Engineer: The target is Proteic killer suppression protein, with this sequence: MIVSFGSKDTEKIWNGERVKNLPIEIQQIGRRKLRMINNSQIWTDLRIPPSNRLEKLKGSEFNSIRINDQWRITFRWIDNNAHDVEIIDYH

The starting minibinder is: MSSAEKKAFKAKEKPLKKLGIDLKKVAKKADKDEKRDLYTAIKELAKSGKTDKKAFAKAAKSILNLVIAILELDTKTARKLAKKAGLQ

Backbone model:
């Protein structure tokens, strides 16, 4: 389950609020991916579907899944929970 | 949809409706990547049937994950659906 967010904007999107700092499409797709993260039992559940492009970020505790070619969701996976969940611009 | 994709969709629509999943509604809301993944998972579910339990479970989990995302299900609803599908 998601237990903490890395930004207020991500938490607002999770709660169904719109934020000004992200494109509307990214908020819509991001919220869908957040629901998927919240239902995951183990972090490798997010390998499915393959469009998530689940990866462990090199040199960090963070994993990521894809929203599109520009945006990702990053999170730490600790004791079957997602921590510091954040939608980021990944240029 | 290809003819093969339509046939696979029809074959699996009835069991998913028993779980409260409307695949037509899900497909309408899906973006391009989600549609591709959904149709791939439905095809694999039909192909694996009762003969490949691992492939069947993986395909079923993929459909569940996509439904949760596309329909933006809350935690309680998502867990109930996963339990009914035998994935938790």
């Amino acid at each position: 389950m998601i237990v903490s967010f890395g930004s207020k904007d991500t938490e607002k999107i999770w709660n169904g609020e719109r934020v000004k700092n992200l494109p509307i499409e990214i908020q819509q797709i991001g919220r869908r991916k957040l629901r998927m993260i919240n239902n995951s039992q183990i972090w490798t559940d997010l390998r499915i579907p393959p469009s998530n492009r689940l990866e462990k970020l090199k040199g960090s505790e963070f994993n990521s899944i894809r929203i599109n070619d520009q945006w990702r969701i990053t999170f730490r996976w600790i004791d079957n929970n997602a921590h510091d969940v954040e939608i980021i611009d990944y240029h | 949809m290809s003819s093969a994709e339509k046939k696979a969709f029809k074959a699996k629509e009835k069991p998913l409706k028993k779980l409260g999943i409307d695949l037509k509604k899900v497909a309408k809301k899906a973006d391009k990547d989600e549609k591709r993944d959904l149709y791939t998972a439905i095809k694999e579910l039909a192909k694996s049937g009762k003969t490949d339990k691992k492939a069947f479970a993986k395909a079923a989990k993929s459909i569940l994950n996509l439904v949760i995302a596309i329909l933006e299900l809350d935690t309680k609803t998502a867990r109930k659906l996963a339990k009914k599908a035998g994935l938790q």

Analyst: All the structures and outcomes here are computational predictions about the interface, not measurements.

Engineer: Does the L66M mutant retain less affinity for the target than the starting design?

Analyst: No, it is predicted to retain about the same. Leu66, in the binder's fourth helix, rests against target Pro49, and methionine does likewise. Either hydrophobic side chain seems able to cover the proline ring, so Leu66 stays.

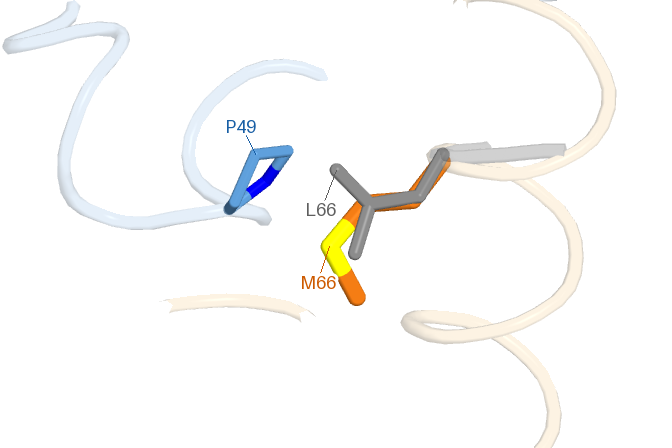
L66M beside target Pro49, with the old side chain in gray, the new one in orange and the target in blue. Dashes in these pictures mark polar contacts in a single prediction; a bond that most other predictions lack is treated as absent in the text.

Engineer: Would ordering A69G give me a better binder than I have now?

Analyst: Yes, a far better one by prediction. Ala69 in binder helix 4 presses against target Arg32 and Met36, whereas glycine only grazes them. Binder Asp37 gains contact with target Pro50, while binder Glu72 stops packing against target Arg32. Removing the methyl group may let the helix settle more comfortably on the target. A69G is carried forward.

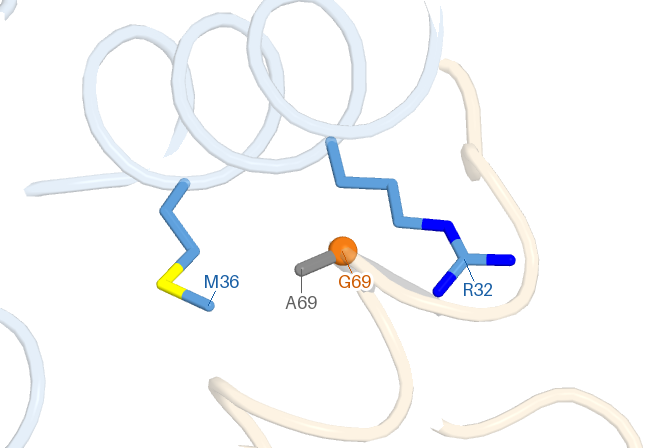
A69G with target Arg32 and Met36.

Engineer: I need a binder at least as good as the best design so far. Does S62T with I68S clear that bar?

Analyst: No, it is predicted to fall far short. In binder helix 4, Ser62 skims target Ile48 and Pro49, and Ile68 lies against target Arg35 and Asn39. The mutant cannot be placed reliably on the target. Losing isoleucine's hydrophobic surface is a plausible cause, but this pair does not separate the substitutions.

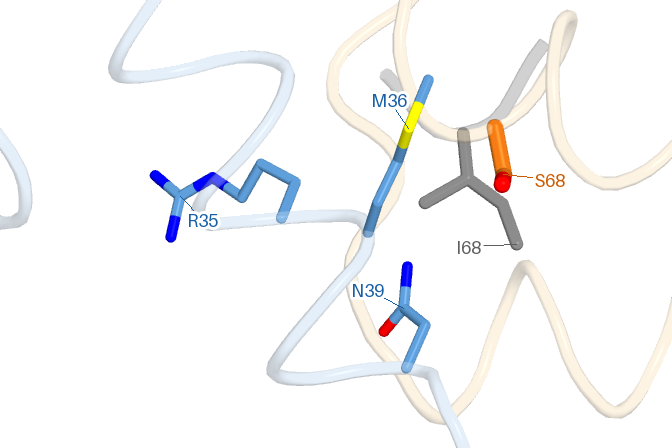
I68S with target Arg35, Met36 and Asn39.

Engineer: Before I put E72Q on the order sheet, does it hurt binding?

Analyst: No, the predicted effect is essentially neutral. Glu72, in a binder loop, packs against target Arg31 and forms a salt bridge with it. Glutamine trades the bridge for a hydrogen bond to that arginine's backbone and adds packing against target Arg35, which may offset the lost charge. Glu72 stays.

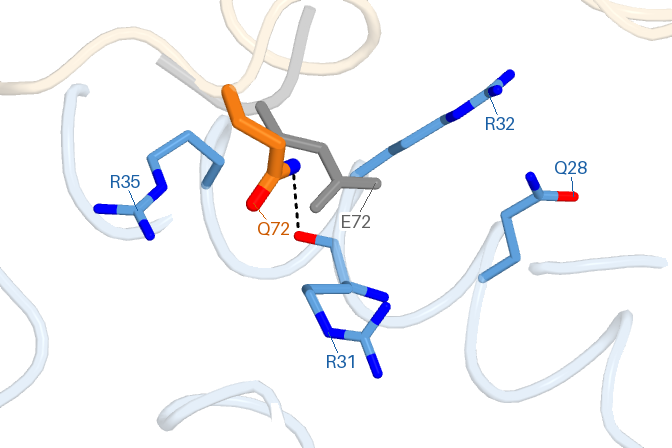
E72Q with target Gln28, Arg31, Arg32 and Arg35.

Engineer: Is K29D an improvement over the best design so far?

Analyst: No, it is modelled as on par. Lys29 in binder helix 2 hydrogen-bonds to target Arg32 through its own backbone, and aspartate keeps that bond. A main-chain contact would explain why reversing the charge matters so little. Lys29 stays.

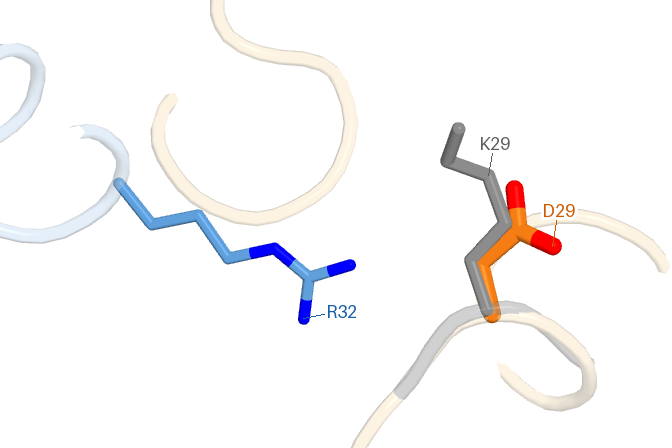
K29D with target Arg32.

Engineer: Does the mutant with A78G and R79P retain less affinity?

Analyst: Yes, its predicted affinity is lower. In binder helix 5, Ala78 sits against target Asn39, and Arg79 brushes target Met1 and Asn39. Neither replacement holds a steady contact, and binder Thr75 loses its hydrogen bond to target Asn38, although new contacts form nearby. Glycine and proline both tend to destabilize helices, so either could be responsible.

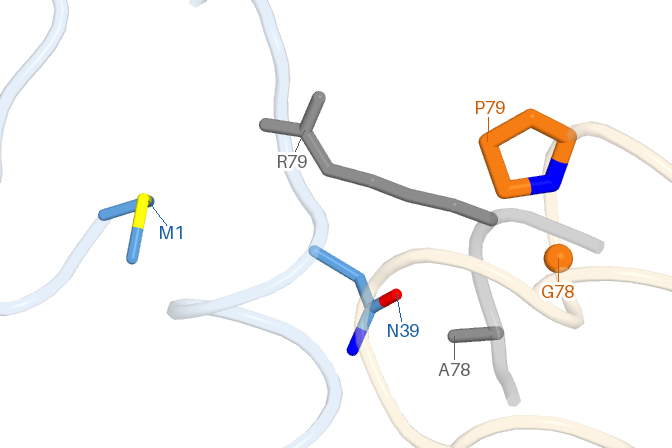
A78G and R79P with target Met1 and Asn39.

Engineer: Would ordering K12Q with S62T give me a better binder?

Analyst: Yes, it is expected to bind better. Binder position 12, in helix 1, has no lasting target contact with either residue. At binder position 62, serine's glancing touch becomes threonine packing against target Pro49. The added methyl group is a reasonable explanation, though neither substitution is tested alone. Both are carried forward alongside A69G.

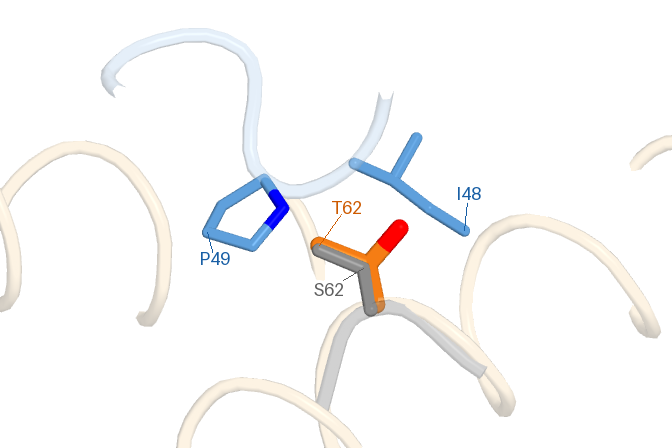
S62T with target Ile48 and Pro49.

Engineer: I need to at least match that design. Does I68W clear the bar?

Analyst: No, it falls far short in the predictions. Binder Ile68 fits against target Arg35 and Asn39, but with tryptophan no dependable bound arrangement emerges. The indole ring is probably too bulky for this spot on the target helix.

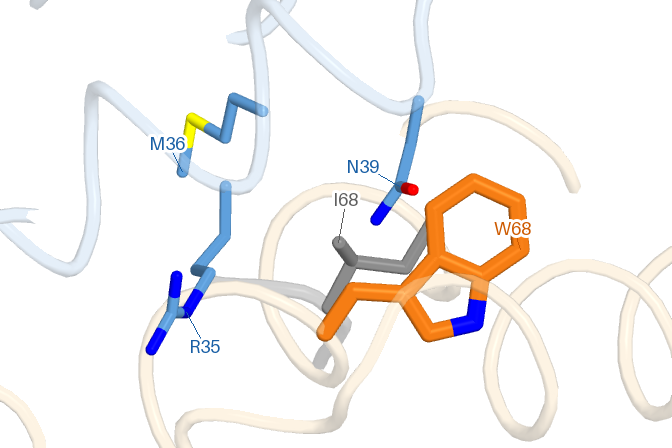
I68W with target Arg35, Met36 and Asn39.

Engineer: Before I order G69A with Q88L, does that pair hurt binding?

Analyst: Yes, predicted binding suffers greatly. Binder position 88, at the chain's end, makes no steady contact either way. Binder Ala69 meets target Met36 again, but binder Asn65 loses its hydrogen bonds to the backbone of target Asp45 and Ile48, and binder Ile68 comes off target Arg35. Since A69G alone is so favorable, the restored methyl is the likely cause, perhaps wedging its neighbors away.

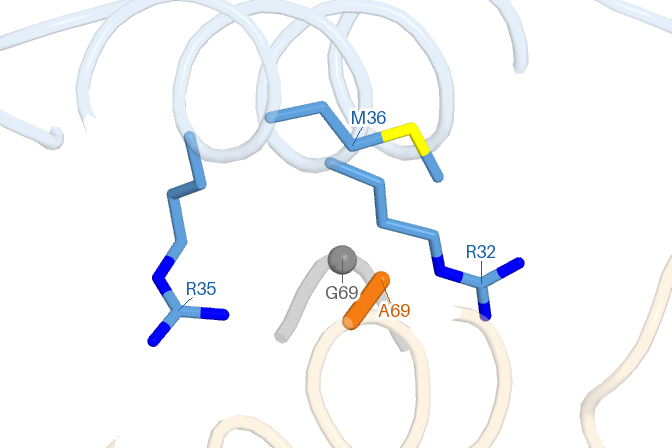
G69A with target Arg32, Arg35 and Met36.

Engineer: Is A30L with N65E an improvement over the best design so far?

Analyst: No, it is a large predicted step backward. Asn65 in binder helix 4 lies against target Met36 and bonds to the backbone of target Asp45 and Ile48. Glutamate, whose side chain cannot donate such bonds, rests on target Pro49 instead. In a binder loop, Leu30 loses alanine's faint contact with target Arg32, and the bond from binder Lys29 to that arginine disappears. Either substitution could contribute.

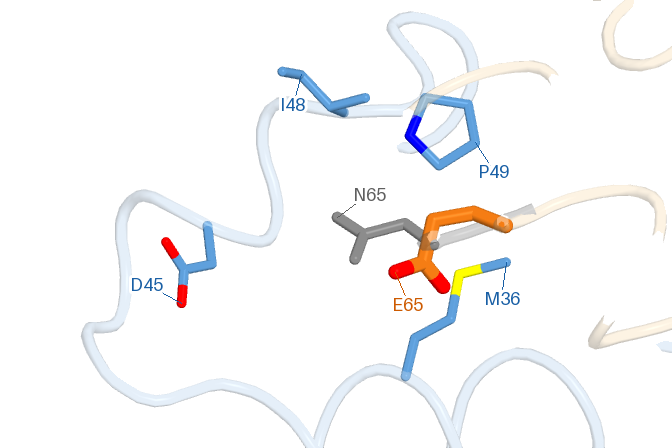
N65E with target Met36, Asp45, Ile48 and Pro49.

Engineer: Does the mutant with I68V and I70E retain less affinity?

Analyst: Yes, far less by prediction, and its placement on the target is uncertain. Valine shortens the binder side chain that meets target Arg35 and Asn39. Glutamate puts a charge in place of binder Ile70, which only grazes target Arg32 and may help support the binder's fold. Their effects cannot be separated.

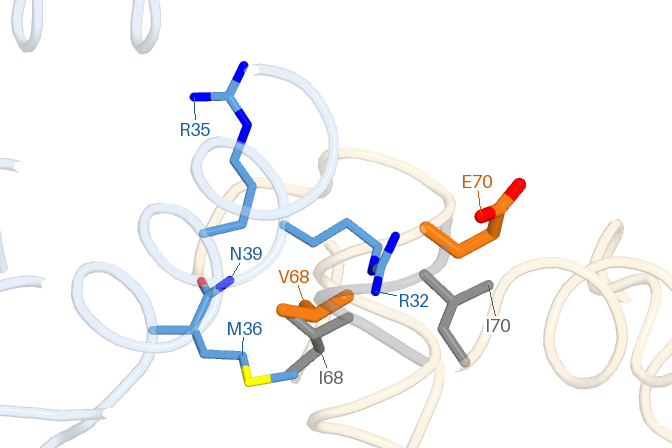
I68V and I70E with target Arg32, Arg35, Met36 and Asn39.

Engineer: Would ordering D37H with E72Q give me a better binder?

Analyst: No, a much worse one is expected. Asp37 in binder helix 3 touches target Pro49 and hydrogen-bonds to both the side chain and backbone of target Ser51. Histidine spreads across target Pro49, Pro50 and Ser51 but loses the backbone bond. The salt bridges from binder Glu72 to target Arg31 and binder Asp33 to target Arg66 also go. E72Q alone is neutral in an earlier design, which points toward D37H.

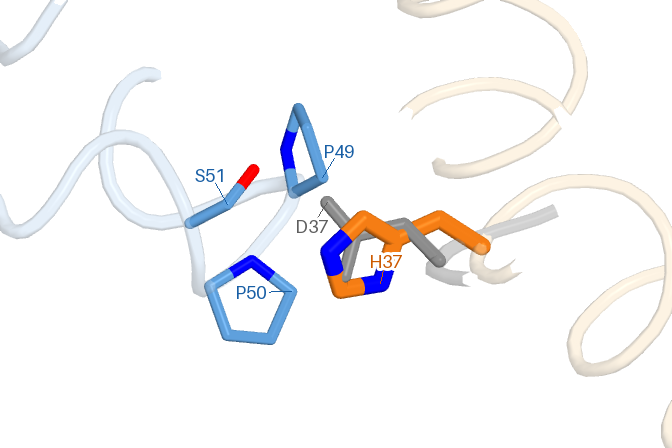
D37H with target Pro49, Pro50 and Ser51.

Engineer: I need something no weaker than the best design so far. Does D37Y qualify?

Analyst: No, its computed binding falls far short. Tyrosine covers target Pro49, Pro50 and Ser51 without aspartate's hydrogen bonds. Binder Asp33 switches from target Arg66 to target Ser51, and binder Thr62 leaves target Pro49. This suggests that a ring's broader contact cannot replace a compact hydrogen-bond acceptor here.

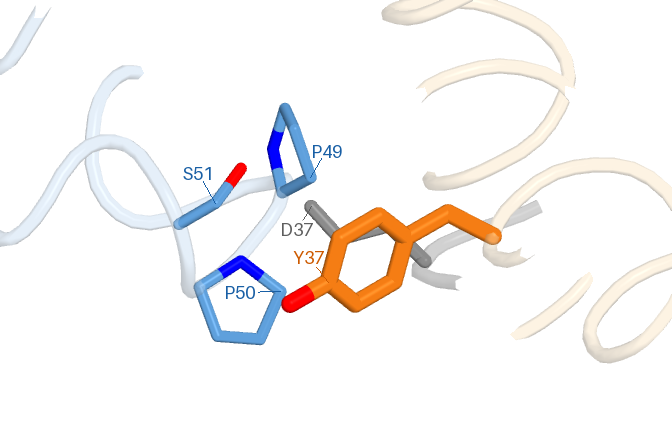
D37Y with target Pro49, Pro50 and Ser51.

Engineer: Before I put I68S alone on the order sheet, does it hurt binding?

Analyst: Yes, modelled binding suffers badly. Where binder Ile68 packs against target Arg35 and Asn39, serine scarcely reaches the asparagine. A new hydrogen bond from binder Thr75 to target Asn39 does not compensate. Taken with I68W, this suggests the site needs a hydrophobic group of about isoleucine's size.

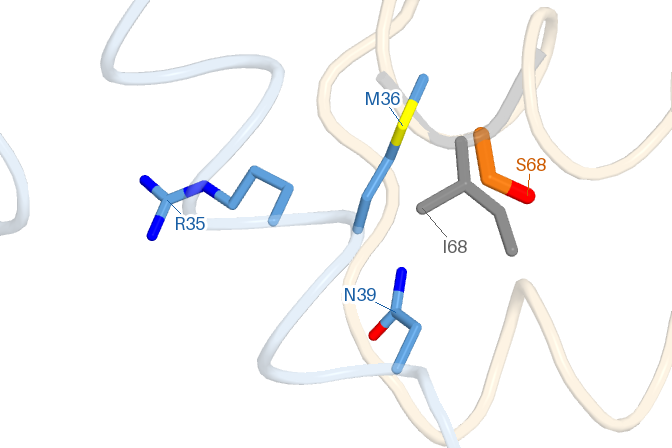
I68S with target Arg35, Met36 and Asn39.

Engineer: Is N65W with I68S an improvement over the best design so far?

Analyst: No, it is predicted to be a long step backward. Binder Trp65 reaches target Met36, Asn39, Ser40, Asp45 and Ile48, keeping the backbone bond to Ile48 but not Asp45. Binder Ser68 has no stable contact, and binder Asp37 loses its bond to the backbone of target Ser51. I68S is very costly alone, so all this shows of tryptophan is that it fails to rescue the design.

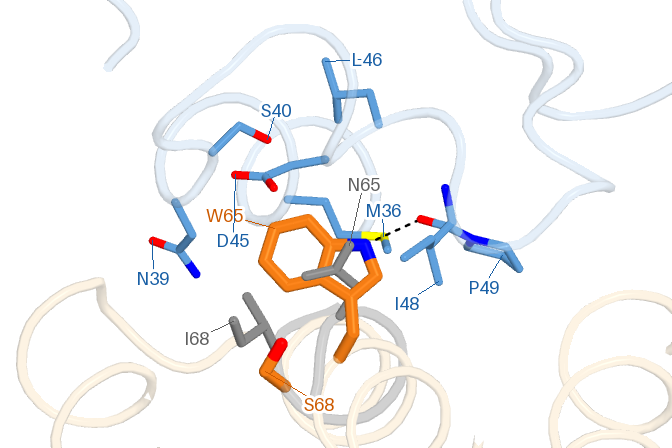
N65W and I68S with target Met36, Asn39, Ser40, Asp45, Leu46, Ile48 and Pro49.

Engineer: Does the K61R mutant retain less affinity?

Analyst: No, its computed affinity is about the same. In the best design so far, Lys61 of helix 4 only skims target Asp45 and Ile48, and arginine skims just Ile48. Exchanging positive side chains at such a marginal contact seems to matter little. Lys61 stays.

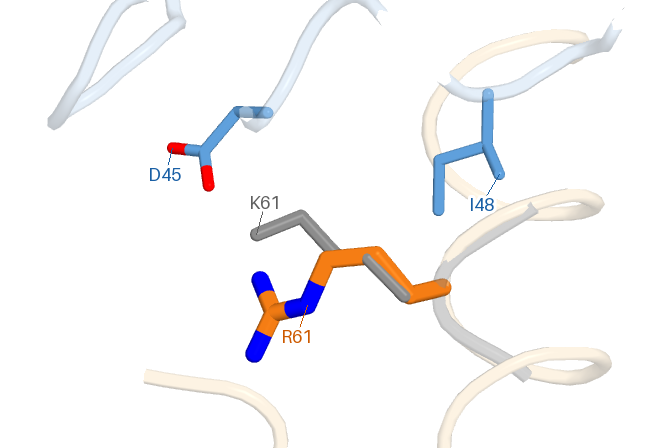
K61R with target Asp45 and Ile48.

Engineer: Would ordering D37F with G69Y give me a better binder?

Analyst: No, the prediction is a far worse binder, with no trustworthy model of the complex. Phenylalanine cannot make binder Asp37's hydrogen bonds to target Ser51, and tyrosine adds a large ring where binder Gly69 faces target Arg32 and Met36. Earlier mutants make both substitutions suspect.

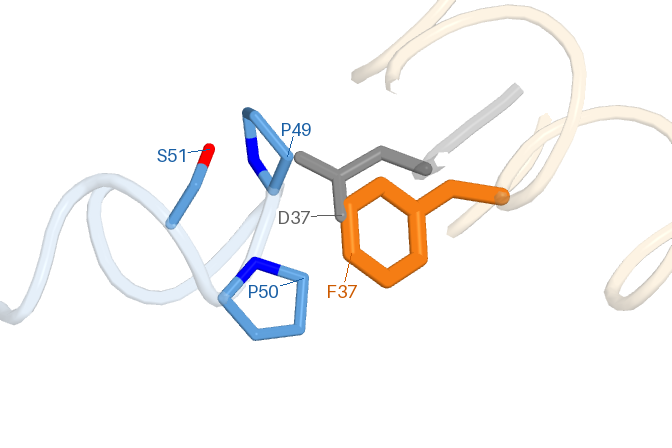
D37F with target Pro49, Pro50 and Ser51.

Engineer: I need a binder that at least equals the best design so far. Does A30E manage that?

Analyst: No, it is predicted to miss by a wide margin. Alanine and glutamate at this binder loop position both make only faint contact with target Arg32, and no salt bridge forms. Binder Asp31 comes off target Ile29, and binder Asp37 loses its bond to the backbone of target Ser51. The loop may shift, but the local contacts do not explain so large a drop.

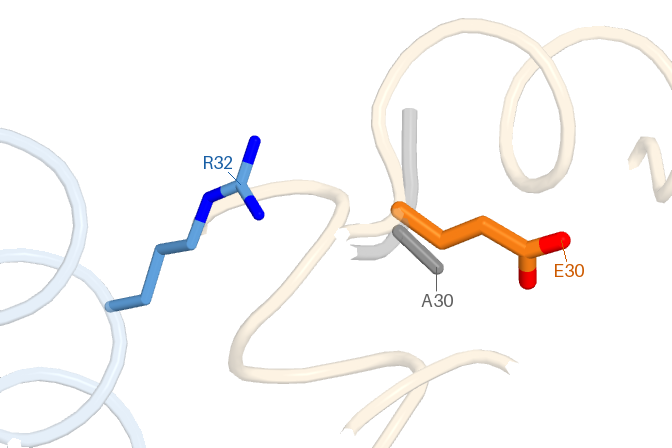
A30E with target Arg32.

Engineer: Before I order N65V with E72D, does that pair hurt binding?

Analyst: Yes, binding is expected to suffer. Binder Val65 touches target Met36 and Pro49 but lacks asparagine's bonds to the target backbone. Binder Asp72 forms salt bridges with target Arg31 and Arg35 but loses glutamate's packing. Binder Ile68 also loses its packing, and binder Thr75 its bond to target Asn38. The extra salt bridge apparently cannot cover these losses, and neither substitution can be singled out.

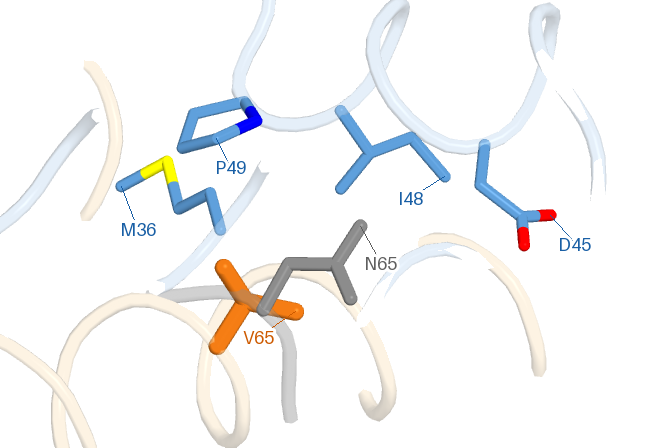
N65V with target Met36, Asp45, Ile48 and Pro49.

Engineer: Which design is best overall?

Analyst: The one carrying K12Q, S62T and A69G. It is predicted to bind far better than the starting design, with a confidently modelled interface. Its sequence is: MSSAEKKAFKAQEKPLKKLGIDLKKVAKKADKDEKRDLYTAIKELAKSGKTDKKAFAKAAKTILNLVIGILELDTKTARKLAKKAGLQ

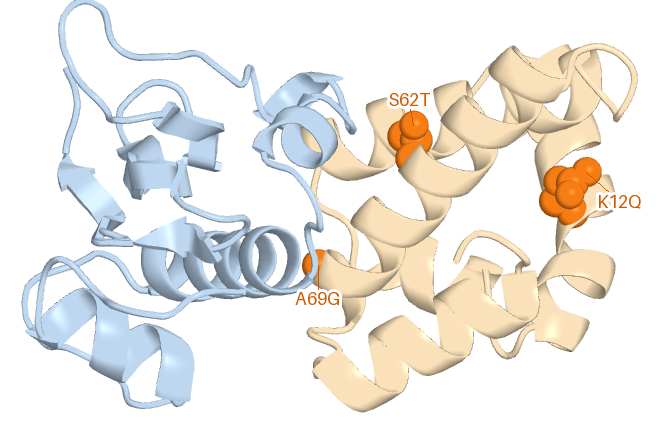
The final complex, with the target in pale blue, the binder in pale orange and the K12Q, S62T and A69G sites as orange spheres.

Engineer: What does this target want from a binder?

Analyst: The predictions favor a closely fitting helix 4. That means glycine at binder position 69, opposite target Arg32 and Met36, where even alanine is costly. It also means isoleucine at binder position 68, against target Arg35 and Asn39, where both serine and tryptophan fare far worse. Modest nonpolar surfaces appear to suit target Pro49, supplied by binder Thr62 and by leucine or methionine at binder position 66.

They also favor compact polar side chains: binder Asp37 bonding to target Ser51, and probably binder Asn65 bonding to the backbone of target Asp45 and Ile48, though it is never changed alone. Around these, binder Asp33, Glu34 and Glu72 pair with target Arg66, Arg32 and Arg31, respectively, although glutamine does about as well at binder position 72.

On the binder, the predictions argue against rings at position 37, glutamate at 30, and glycine with proline at 78 and 79. Above all, they favor side chains that fit and preserve their neighbors' contacts over larger ones that simply touch more of the target.